# Designing a minibinder against PemK: what each substitution teaches

Our target is PemK, a growth inhibitor from an unclassified Devosia species. PemK proteins are best known as the toxin halves of bacterial toxin–antitoxin pairs. Our binder is a 68-residue minibinder. Here are the two sequences.

Target, PemK: MKRGDIVTTAMQGDYGKPRPALIVQSDTFGETDSVMLLLITSTLERASLLRVDMAPSAANGLRKPSQVQIDRLMTTRRERIGPVVGTAGEQVMTEIDRQLLSFLSLEL

Starting binder: MLRRRLANMSEEEKEEIMEKVKARMKEIMAQYRAEREAAGEPVSDAEYNAEFELNLPFVYHLVFSILS

Everything here, structures and outcomes alike, is computed by a prediction model; no experiment has tested any of it.

Now the site. The binder lays two helices and its N-terminal loop on the target. In helix 2, F58 sits among target residues Q25, F29, T32, S34, M36 and T75, while N55 hydrogen-bonds to T75. H61 touches T28 and F29, L62 meets V24, L73 and L100, and I66 rests on D97, L100 and L101. In helix 1, R24 reaches F103, L104 and S105, I28 packs on F103, Y32 meets D71 and R72, and E35 forms a salt bridge with R72. In the loop, L2 touches L106 and E107, near the target's C-terminal end.

We change a residue or two at a time, always on the best design so far, which I call the reference. The starting binder is the first reference.

## Design 1: L2→H and I66→Y

We begin with L2→H in the loop and I66→Y in helix 2. Predicted affinity is much lower, and the reference stays. In the reference, L2 lies on the target's L106 and E107, and I66 on D97, L100 and L101. With both substitutions, the model no longer settles on a way of docking the binder, so there are no new contacts to read. One plausible reason is that tyrosine is too bulky and polar for a place where isoleucine meets two leucines. The histidine could share the blame.

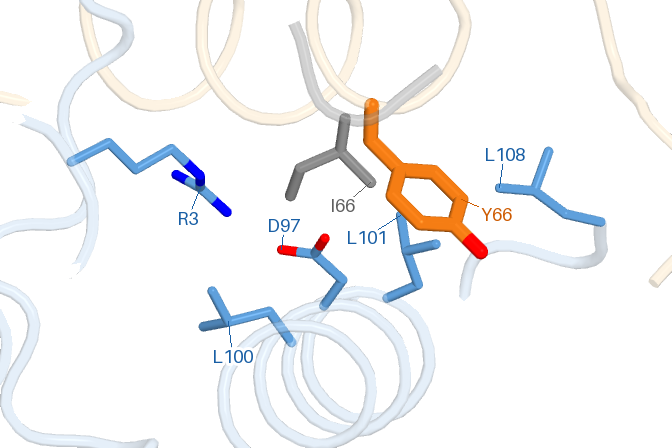
Close-up of I66→Y with target residues R3, D97, L100, L101 and L108; the old side chain is gray, the new one orange and the target blue. Each close-up shows one of several predicted models, with close polar atoms joined by dashes; only those that persist from model to model count as bonds in the text.

## Design 2: Y32→H and F58→M

Next come Y32→H in helix 1 and F58→M in helix 2. Predicted affinity is lower, so neither is kept. H32 still hydrogen-bonds to the backbone of the target's D71, but Y32's packing on R72 is gone. M58 keeps F29, S34, M36 and T75 and picks up V35, yet loses Q25 and T32. Methionine is greasy enough for this pocket but has no aromatic ring, which may be part of the cost. We can't divide the loss between the two sites.

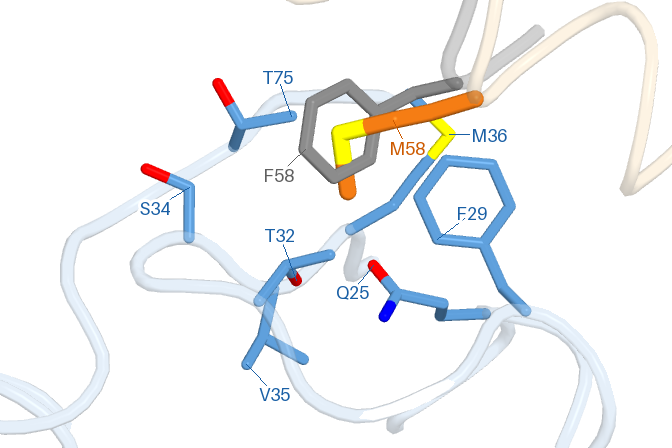
Close-up of F58→M with target residues Q25, F29, T32, S34, V35, M36 and T75.

## Design 3: Y32→E and H61→P

Here Y32 becomes glutamate, and H61, in helix 2, becomes proline. Predicted affinity is much lower; we go back to the reference. There, Y32 hydrogen-bonds to the D71 backbone and packs on R72, while H61 covers T28 and F29. The new model gives no dependable placement. A glutamate beside the target's R72 sounds attractive on charge alone, but it lacks tyrosine's ring, and that may matter more. Proline inside a helix is a second suspect.

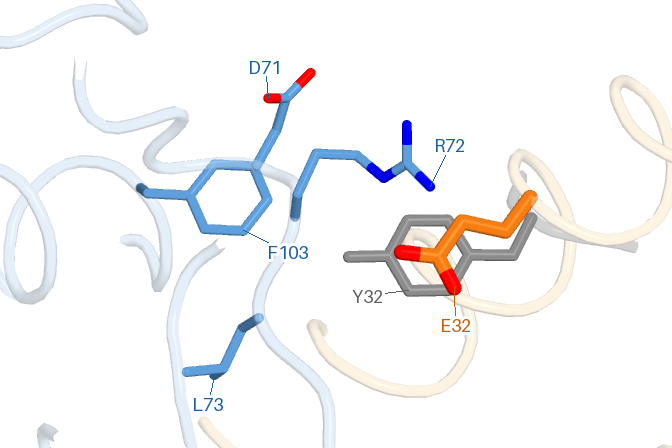
Close-up of Y32→E with target residues D71, R72, L73 and F103.

## Design 4: R24→P and I28→F

Both substitutions now fall in helix 1: R24→P and I28→F. Predicted affinity is much lower, and the reference is unchanged. R24 is a busy residue: it hydrogen-bonds to the backbone of the target's F103 and to S105, and it packs on L104 and S105. Proline has neither the charge nor the polar reach to replace it. I28 packs on F103, and phenylalanine is a larger side chain to fit there. The docking is lost, with either change or both possibly responsible.

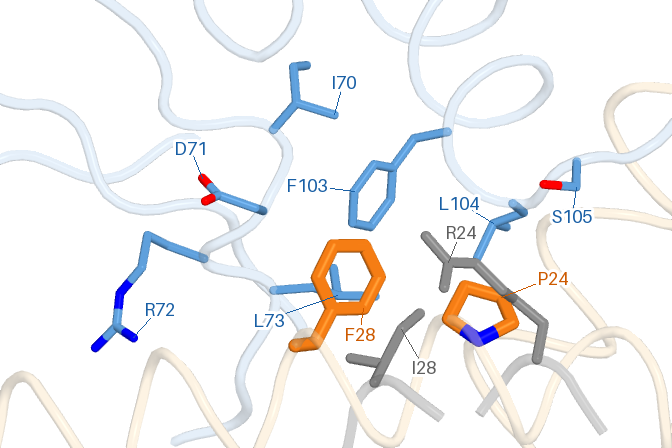
Close-up of R24→P and I28→F with target residues I70, D71, R72, L73, F103, L104 and S105.

## Design 5: R24→T and I66→R

We revisit two positions, with R24→T and I66→R. Again predicted affinity is much lower, and we keep the reference. Threonine is polar but short and uncharged, so it probably can't cover what R24 covers across F103, L104 and S105. Meanwhile I66→R puts a positive charge where isoleucine packs on L100 and L101. The target's D97 is nearby and acidic, but that evidently isn't enough to rescue the pair. No reliable docked model comes out.

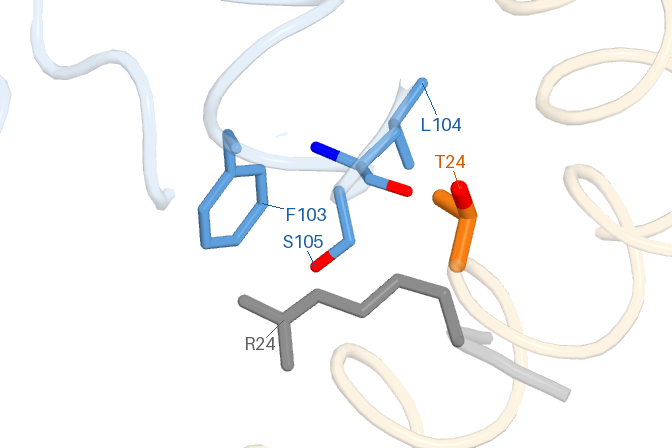
Close-up of R24→T, the variant laid onto the earlier design's pose, with target residues F103, L104 and S105.

## Design 6: R24→K and P57→A

Now a gentler swap, R24→K, together with P57→A in helix 2. Predicted affinity is lower, though the binder still docks; the reference holds. K24 packs on the target's F103 and L104 but makes neither of arginine's hydrogen bonds. Lysine keeps the charge, so charge alone seems not to be the whole of R24's role. Position 57 only grazes F29 before and after. The loop and V21 also lose contacts around L106, so the damage isn't purely local.

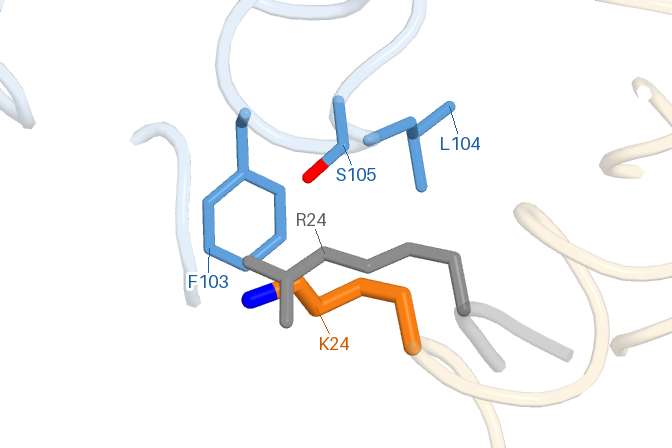
Close-up of R24→K with target residues F103, L104 and S105.

## Design 7: L2→H and E35→W

L2→H returns, this time with E35→W at the far end of helix 1. Predicted affinity is lower, and the reference remains in place. Neither new side chain holds a lasting contact with the target. H2 gives up L106 and E107, and W35 gives up the salt bridge with R72, which an uncharged tryptophan cannot make. Y32 also loses its hydrogen bond to D71, while L67 gains a contact with L108 that doesn't make up the difference.

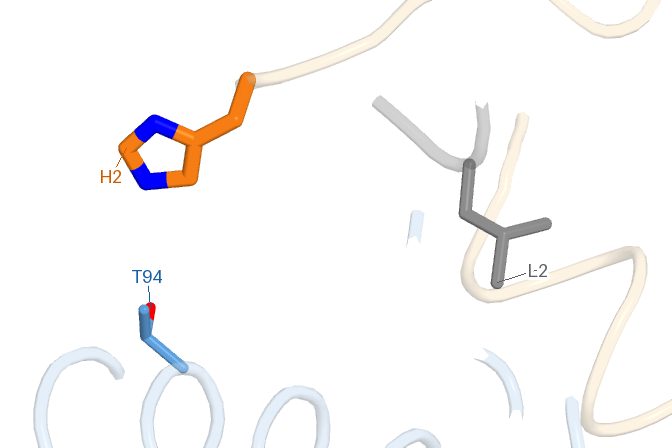
Close-up of L2→H, the old binder laid onto the new pose, with target residue T94.

## Design 8: R24→H and L67→G

This design pairs R24→H with L67→G near the end of helix 2. Predicted affinity is much lower, so the reference carries on. Histidine is polar, but shorter than arginine and usually less charged, which may leave F103, L104 and S105 poorly served. L67 makes only light contact with the target's L101, and glycine removes that side chain altogether; glycine also tends to loosen helices. The docked arrangement disappears, and the two effects can't be separated.

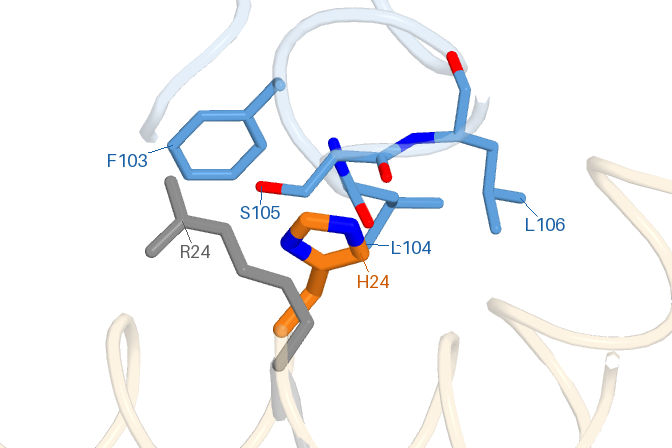
Close-up of R24→H, the variant laid onto the earlier design's pose, with target residues F103, L104, S105 and L106.

## Design 9: M25→I and Y32→I

Two isoleucines go into helix 1, M25→I and Y32→I. Predicted affinity is much lower, and neither is adopted. M25 has only a slight contact with the target's L104. Y32 has more to lose: isoleucine cannot form the side-chain hydrogen bond to the D71 backbone, and it brings no ring to R72. That makes position 32 the likelier culprit, though only by inference. The model no longer docks this binder with any certainty.

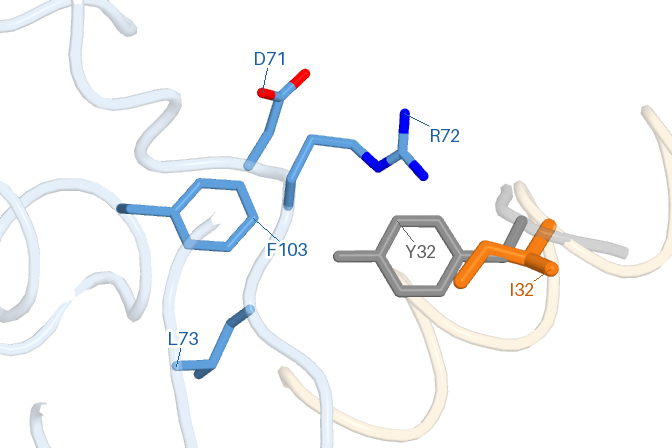
Close-up of Y32→I with target residues D71, R72, L73 and F103.

## Design 10: F58→W and L67→R

F58→W tests a bigger aromatic in helix 2, alongside L67→R. Predicted affinity is much lower; back to the reference. F58 already touches six target residues, from Q25 to T75, so the larger tryptophan may simply not fit. L67→R adds a charge next to the target's L101, a greasy neighbor. With no trustworthy pose for the variant, size at 58 and charge at 67 both remain open explanations.

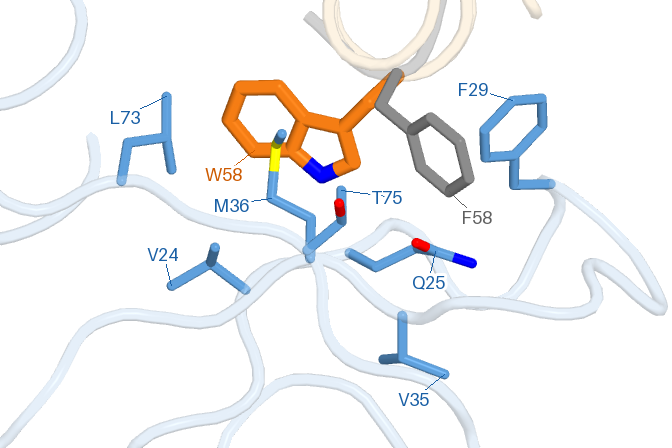
Close-up of F58→W, the variant laid onto the earlier design's pose, with target residues V24, Q25, F29, V35, M36, L73 and T75.

## Design 11: I28→E and H61→V

Next, I28→E in helix 1 and H61→V in helix 2. Predicted affinity is much lower, and the reference survives. I28 packs on the target's F103, and a charged glutamate is a poor match for that aromatic surface. Valine at 61 is smaller than histidine and may cover T28 and F29 less well, but it is at least nonpolar. I would suspect the glutamate first. The docking falls apart, so no contacts can confirm it.

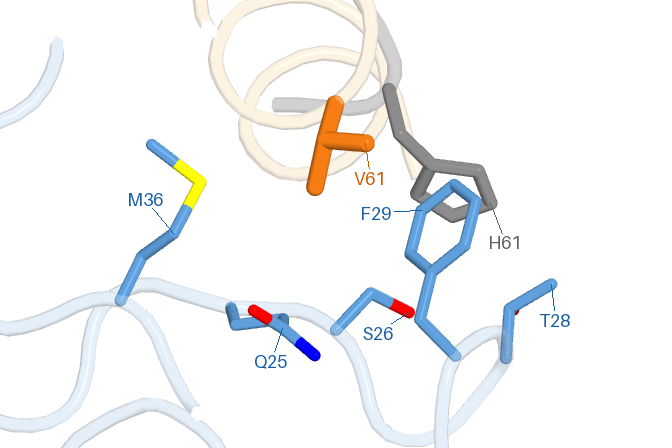
Close-up of H61→V with target residues Q25, S26, T28, F29 and M36.

## Design 12: L2→R and P57→K

Two positive charges go in: L2→R in the loop and P57→K in helix 2. Predicted affinity is higher, and this design becomes the reference. The contacts don't explain why. R2 loses L2's packing on L106 and E107 and finds no lasting partner on the target, while K57 only brushes F29, as P57 did. Elsewhere F58 gains V35 and I66 loses L100. We carry both substitutions forward without knowing which one helps.

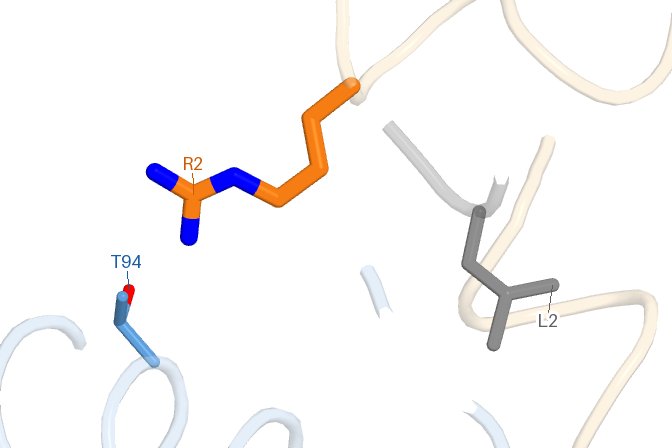
Close-up of L2→R, the old binder laid onto the new pose, with target residue T94.

## Design 13: R3→V and H61→P

On the new reference we try R3→V in the loop and, once more, H61→P. Predicted affinity is higher again, so both are carried forward. R3 had no lasting contact; V3 packs on the target's L108, and its backbone pairs with that of E107. M1 joins in, with backbone hydrogen bonds to S105 and E107 and packing on L106. P61 still packs on F29, as H61 did. A nonpolar valine suits L108, which may help, but the proline's share is unknown. It does show that proline at 61 is tolerated here, despite design 3.

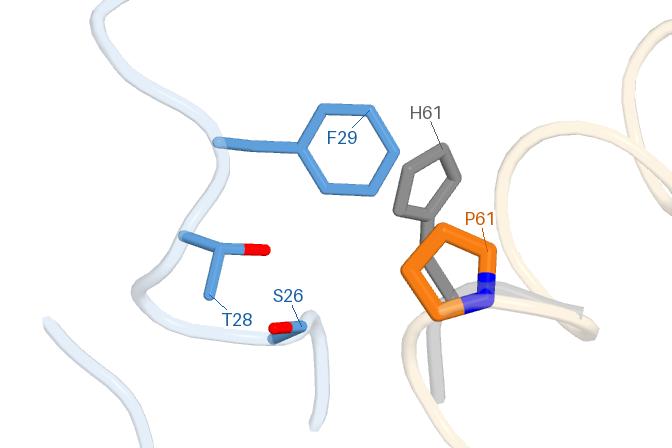
Close-up of H61→P with target residues S26, T28 and F29.

## Design 14: E12→A and K20→H

E12→A and K20→H both sit in helix 1. Predicted affinity is essentially unchanged, and the reference is not replaced. A12, like E12, has no lasting contact with the target. H20 does gain something: hydrogen bonds to the backbone of L104 and S105, plus packing on S105 and L106. But R24 loses its packing on S105, which may offset part of that gain. New contacts on paper do not guarantee a better prediction.

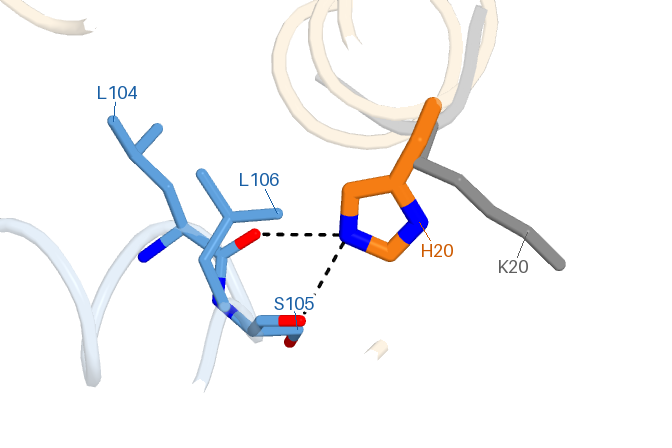
Close-up of K20→H with target residues L104, S105 and L106.

## Design 15: V3→F and I66→E

V3→F enlarges the new loop residue, and I66→E puts an acid in helix 2. Predicted affinity is much lower; V3 and I66 stay. I66 packs on the target's D97, L100 and L101, so a glutamate there faces two leucines and a like charge, a likely source of trouble. Phenylalanine at 3 may also crowd the spot where V3 meets L108. The model loses its hold on the docking, so the loop's part can't be judged.

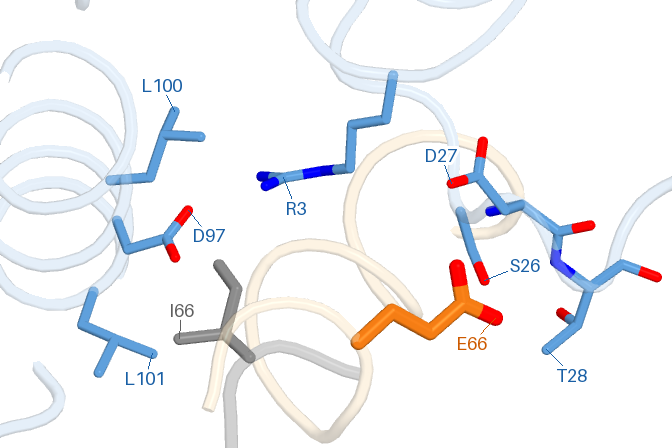
Close-up of I66→E, the variant laid onto the earlier design's pose, with target residues R3, S26, D27, T28, D97, L100 and L101.

## Design 16: P61→K and L67→F

Both changes are in helix 2: P61→K and L67→F. Predicted affinity is much lower, and the reference stands. This time the binder docks, but in a shifted position. K61 leaves F29 and only skims Q25 and D27, and F67 keeps a faint touch on L101 but loses L108. M1's contacts with S105, L106 and E107 all vanish. Trading a nonpolar proline for a charged lysine beside F29 may contribute, but the shift could come from either substitution.

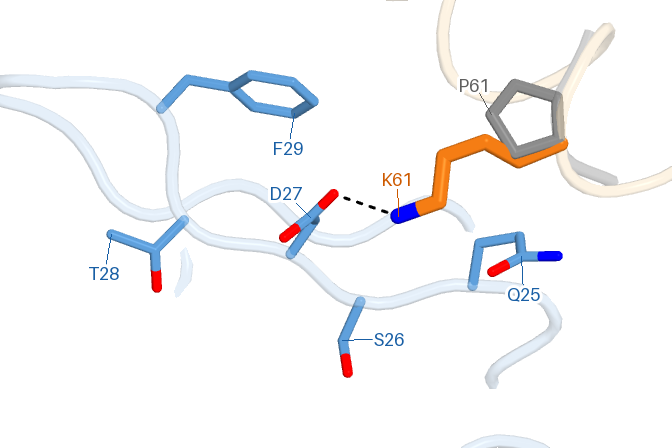
Close-up of P61→K with target residues Q25, S26, D27, T28 and F29.

## Design 17: R5→Y and L62→F

R5→Y is in the loop, L62→F in helix 2. Predicted affinity is much lower, and neither goes forward. R5 packs on the target's L108, and L62 on V24 and L100. Phenylalanine is as greasy as leucine but larger, so a tight fit at 62 is a reasonable guess. Tyrosine at 5 is harder to assess, because no dependable pose shows where it would go.

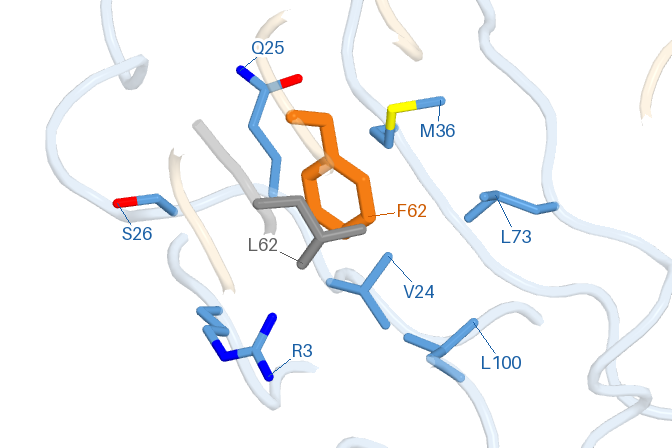
Close-up of L62→F with target residues R3, V24, Q25, S26, M36, L73 and L100.

## Design 18: N55→E and F58→V

N55→E and F58→V change neighboring parts of helix 2. Predicted affinity is much lower, leaving the reference as it was. N55 hydrogen-bonds to the target's T75, and glutamate brings a charge that asparagine doesn't have. Valine is much smaller than phenylalanine and has no ring, so it probably leaves the pocket from Q25 to T75 underfilled. The docking is lost, and either change could be enough.

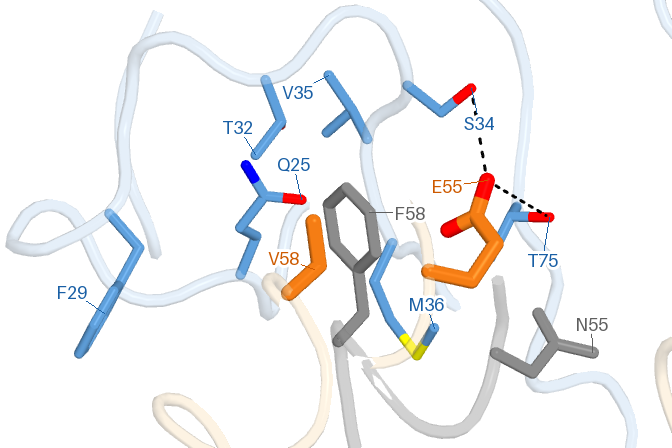
Close-up of N55→E and F58→V with target residues Q25, F29, T32, S34, V35, M36 and T75.

## Design 19: N55→F and L62→R

Finally, N55→F and L62→R. Predicted affinity is much lower, and the reference is kept. Phenylalanine cannot make N55's side-chain hydrogen bond to T75, and arginine places a charge where L62 packs on the target's V24 and L100. Both are mismatches in polarity, in opposite directions. The model finds no convincing docked position, so their shares stay unknown.

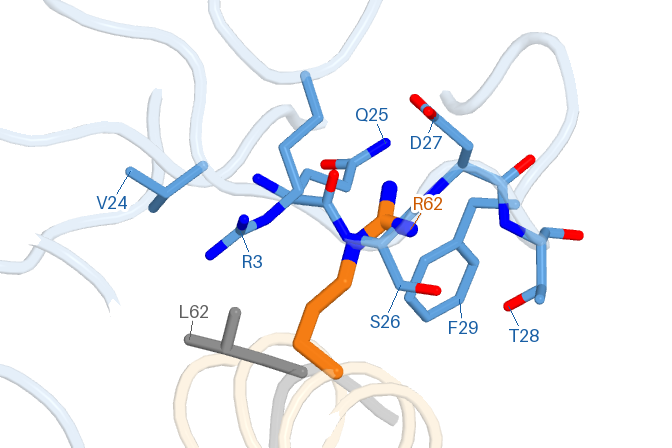
Close-up of L62→R, the variant laid onto the earlier design's pose, with target residues R3, V24, Q25, S26, D27, T28 and F29.

## The final design

The best design overall is the one from design 13, carrying L2→R, R3→V, P57→K and H61→P. Its predicted affinity is much higher than the starting binder's.

Final binder: MRVRRLANMSEEEKEEIMEKVKARMKEIMAQYRAEREAAGEPVSDAEYNAEFELNLKFVYPLVFSILS

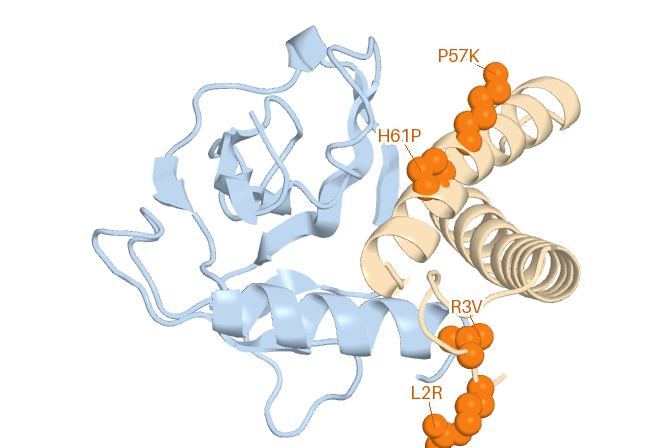
The whole final complex, with the target in pale blue, the binder in pale orange and the side chains that differ from the start as orange spheres.

## What this target wants from a binder

The predictions favor a greasy helix 2. F58 fills the pocket formed by the target's Q25, F29, T32, S34, M36 and T75, and methionine, tryptophan and valine all sit in designs that do worse. L62, against V24 and L100, and I66, against D97, L100 and L101, seem to want medium-sized nonpolar side chains; charged and larger aromatic replacements accompany large losses. N55 is best left to its hydrogen bond with T75. At 61, facing F29, proline works in the final design, while lysine comes with a large drop.

Helix 1 needs more mixed chemistry. R24 supplies charge, reach and hydrogen bonding around F103 to S105, and none of lysine, histidine, threonine or proline matches it. Y32 combines a ring with a hydrogen bond to the D71 backbone; histidine, glutamate and isoleucine each come with a loss. I28 should stay nonpolar and modest in size against F103, and E35 should probably keep its salt bridge with R72.

At the loop, the predictions favor backbone pairing with the target's S105 and E107, with a small nonpolar V3 on L108. In the final model R2 also hydrogen-bonds to the backbone of L108, a contact absent when it was introduced. What to avoid is charge against the leucines, and oversized side chains where the fit already looks close. Nearly all these substitutions came in pairs, so treat each single-position lesson as a strong hint, to be tested one change at a time.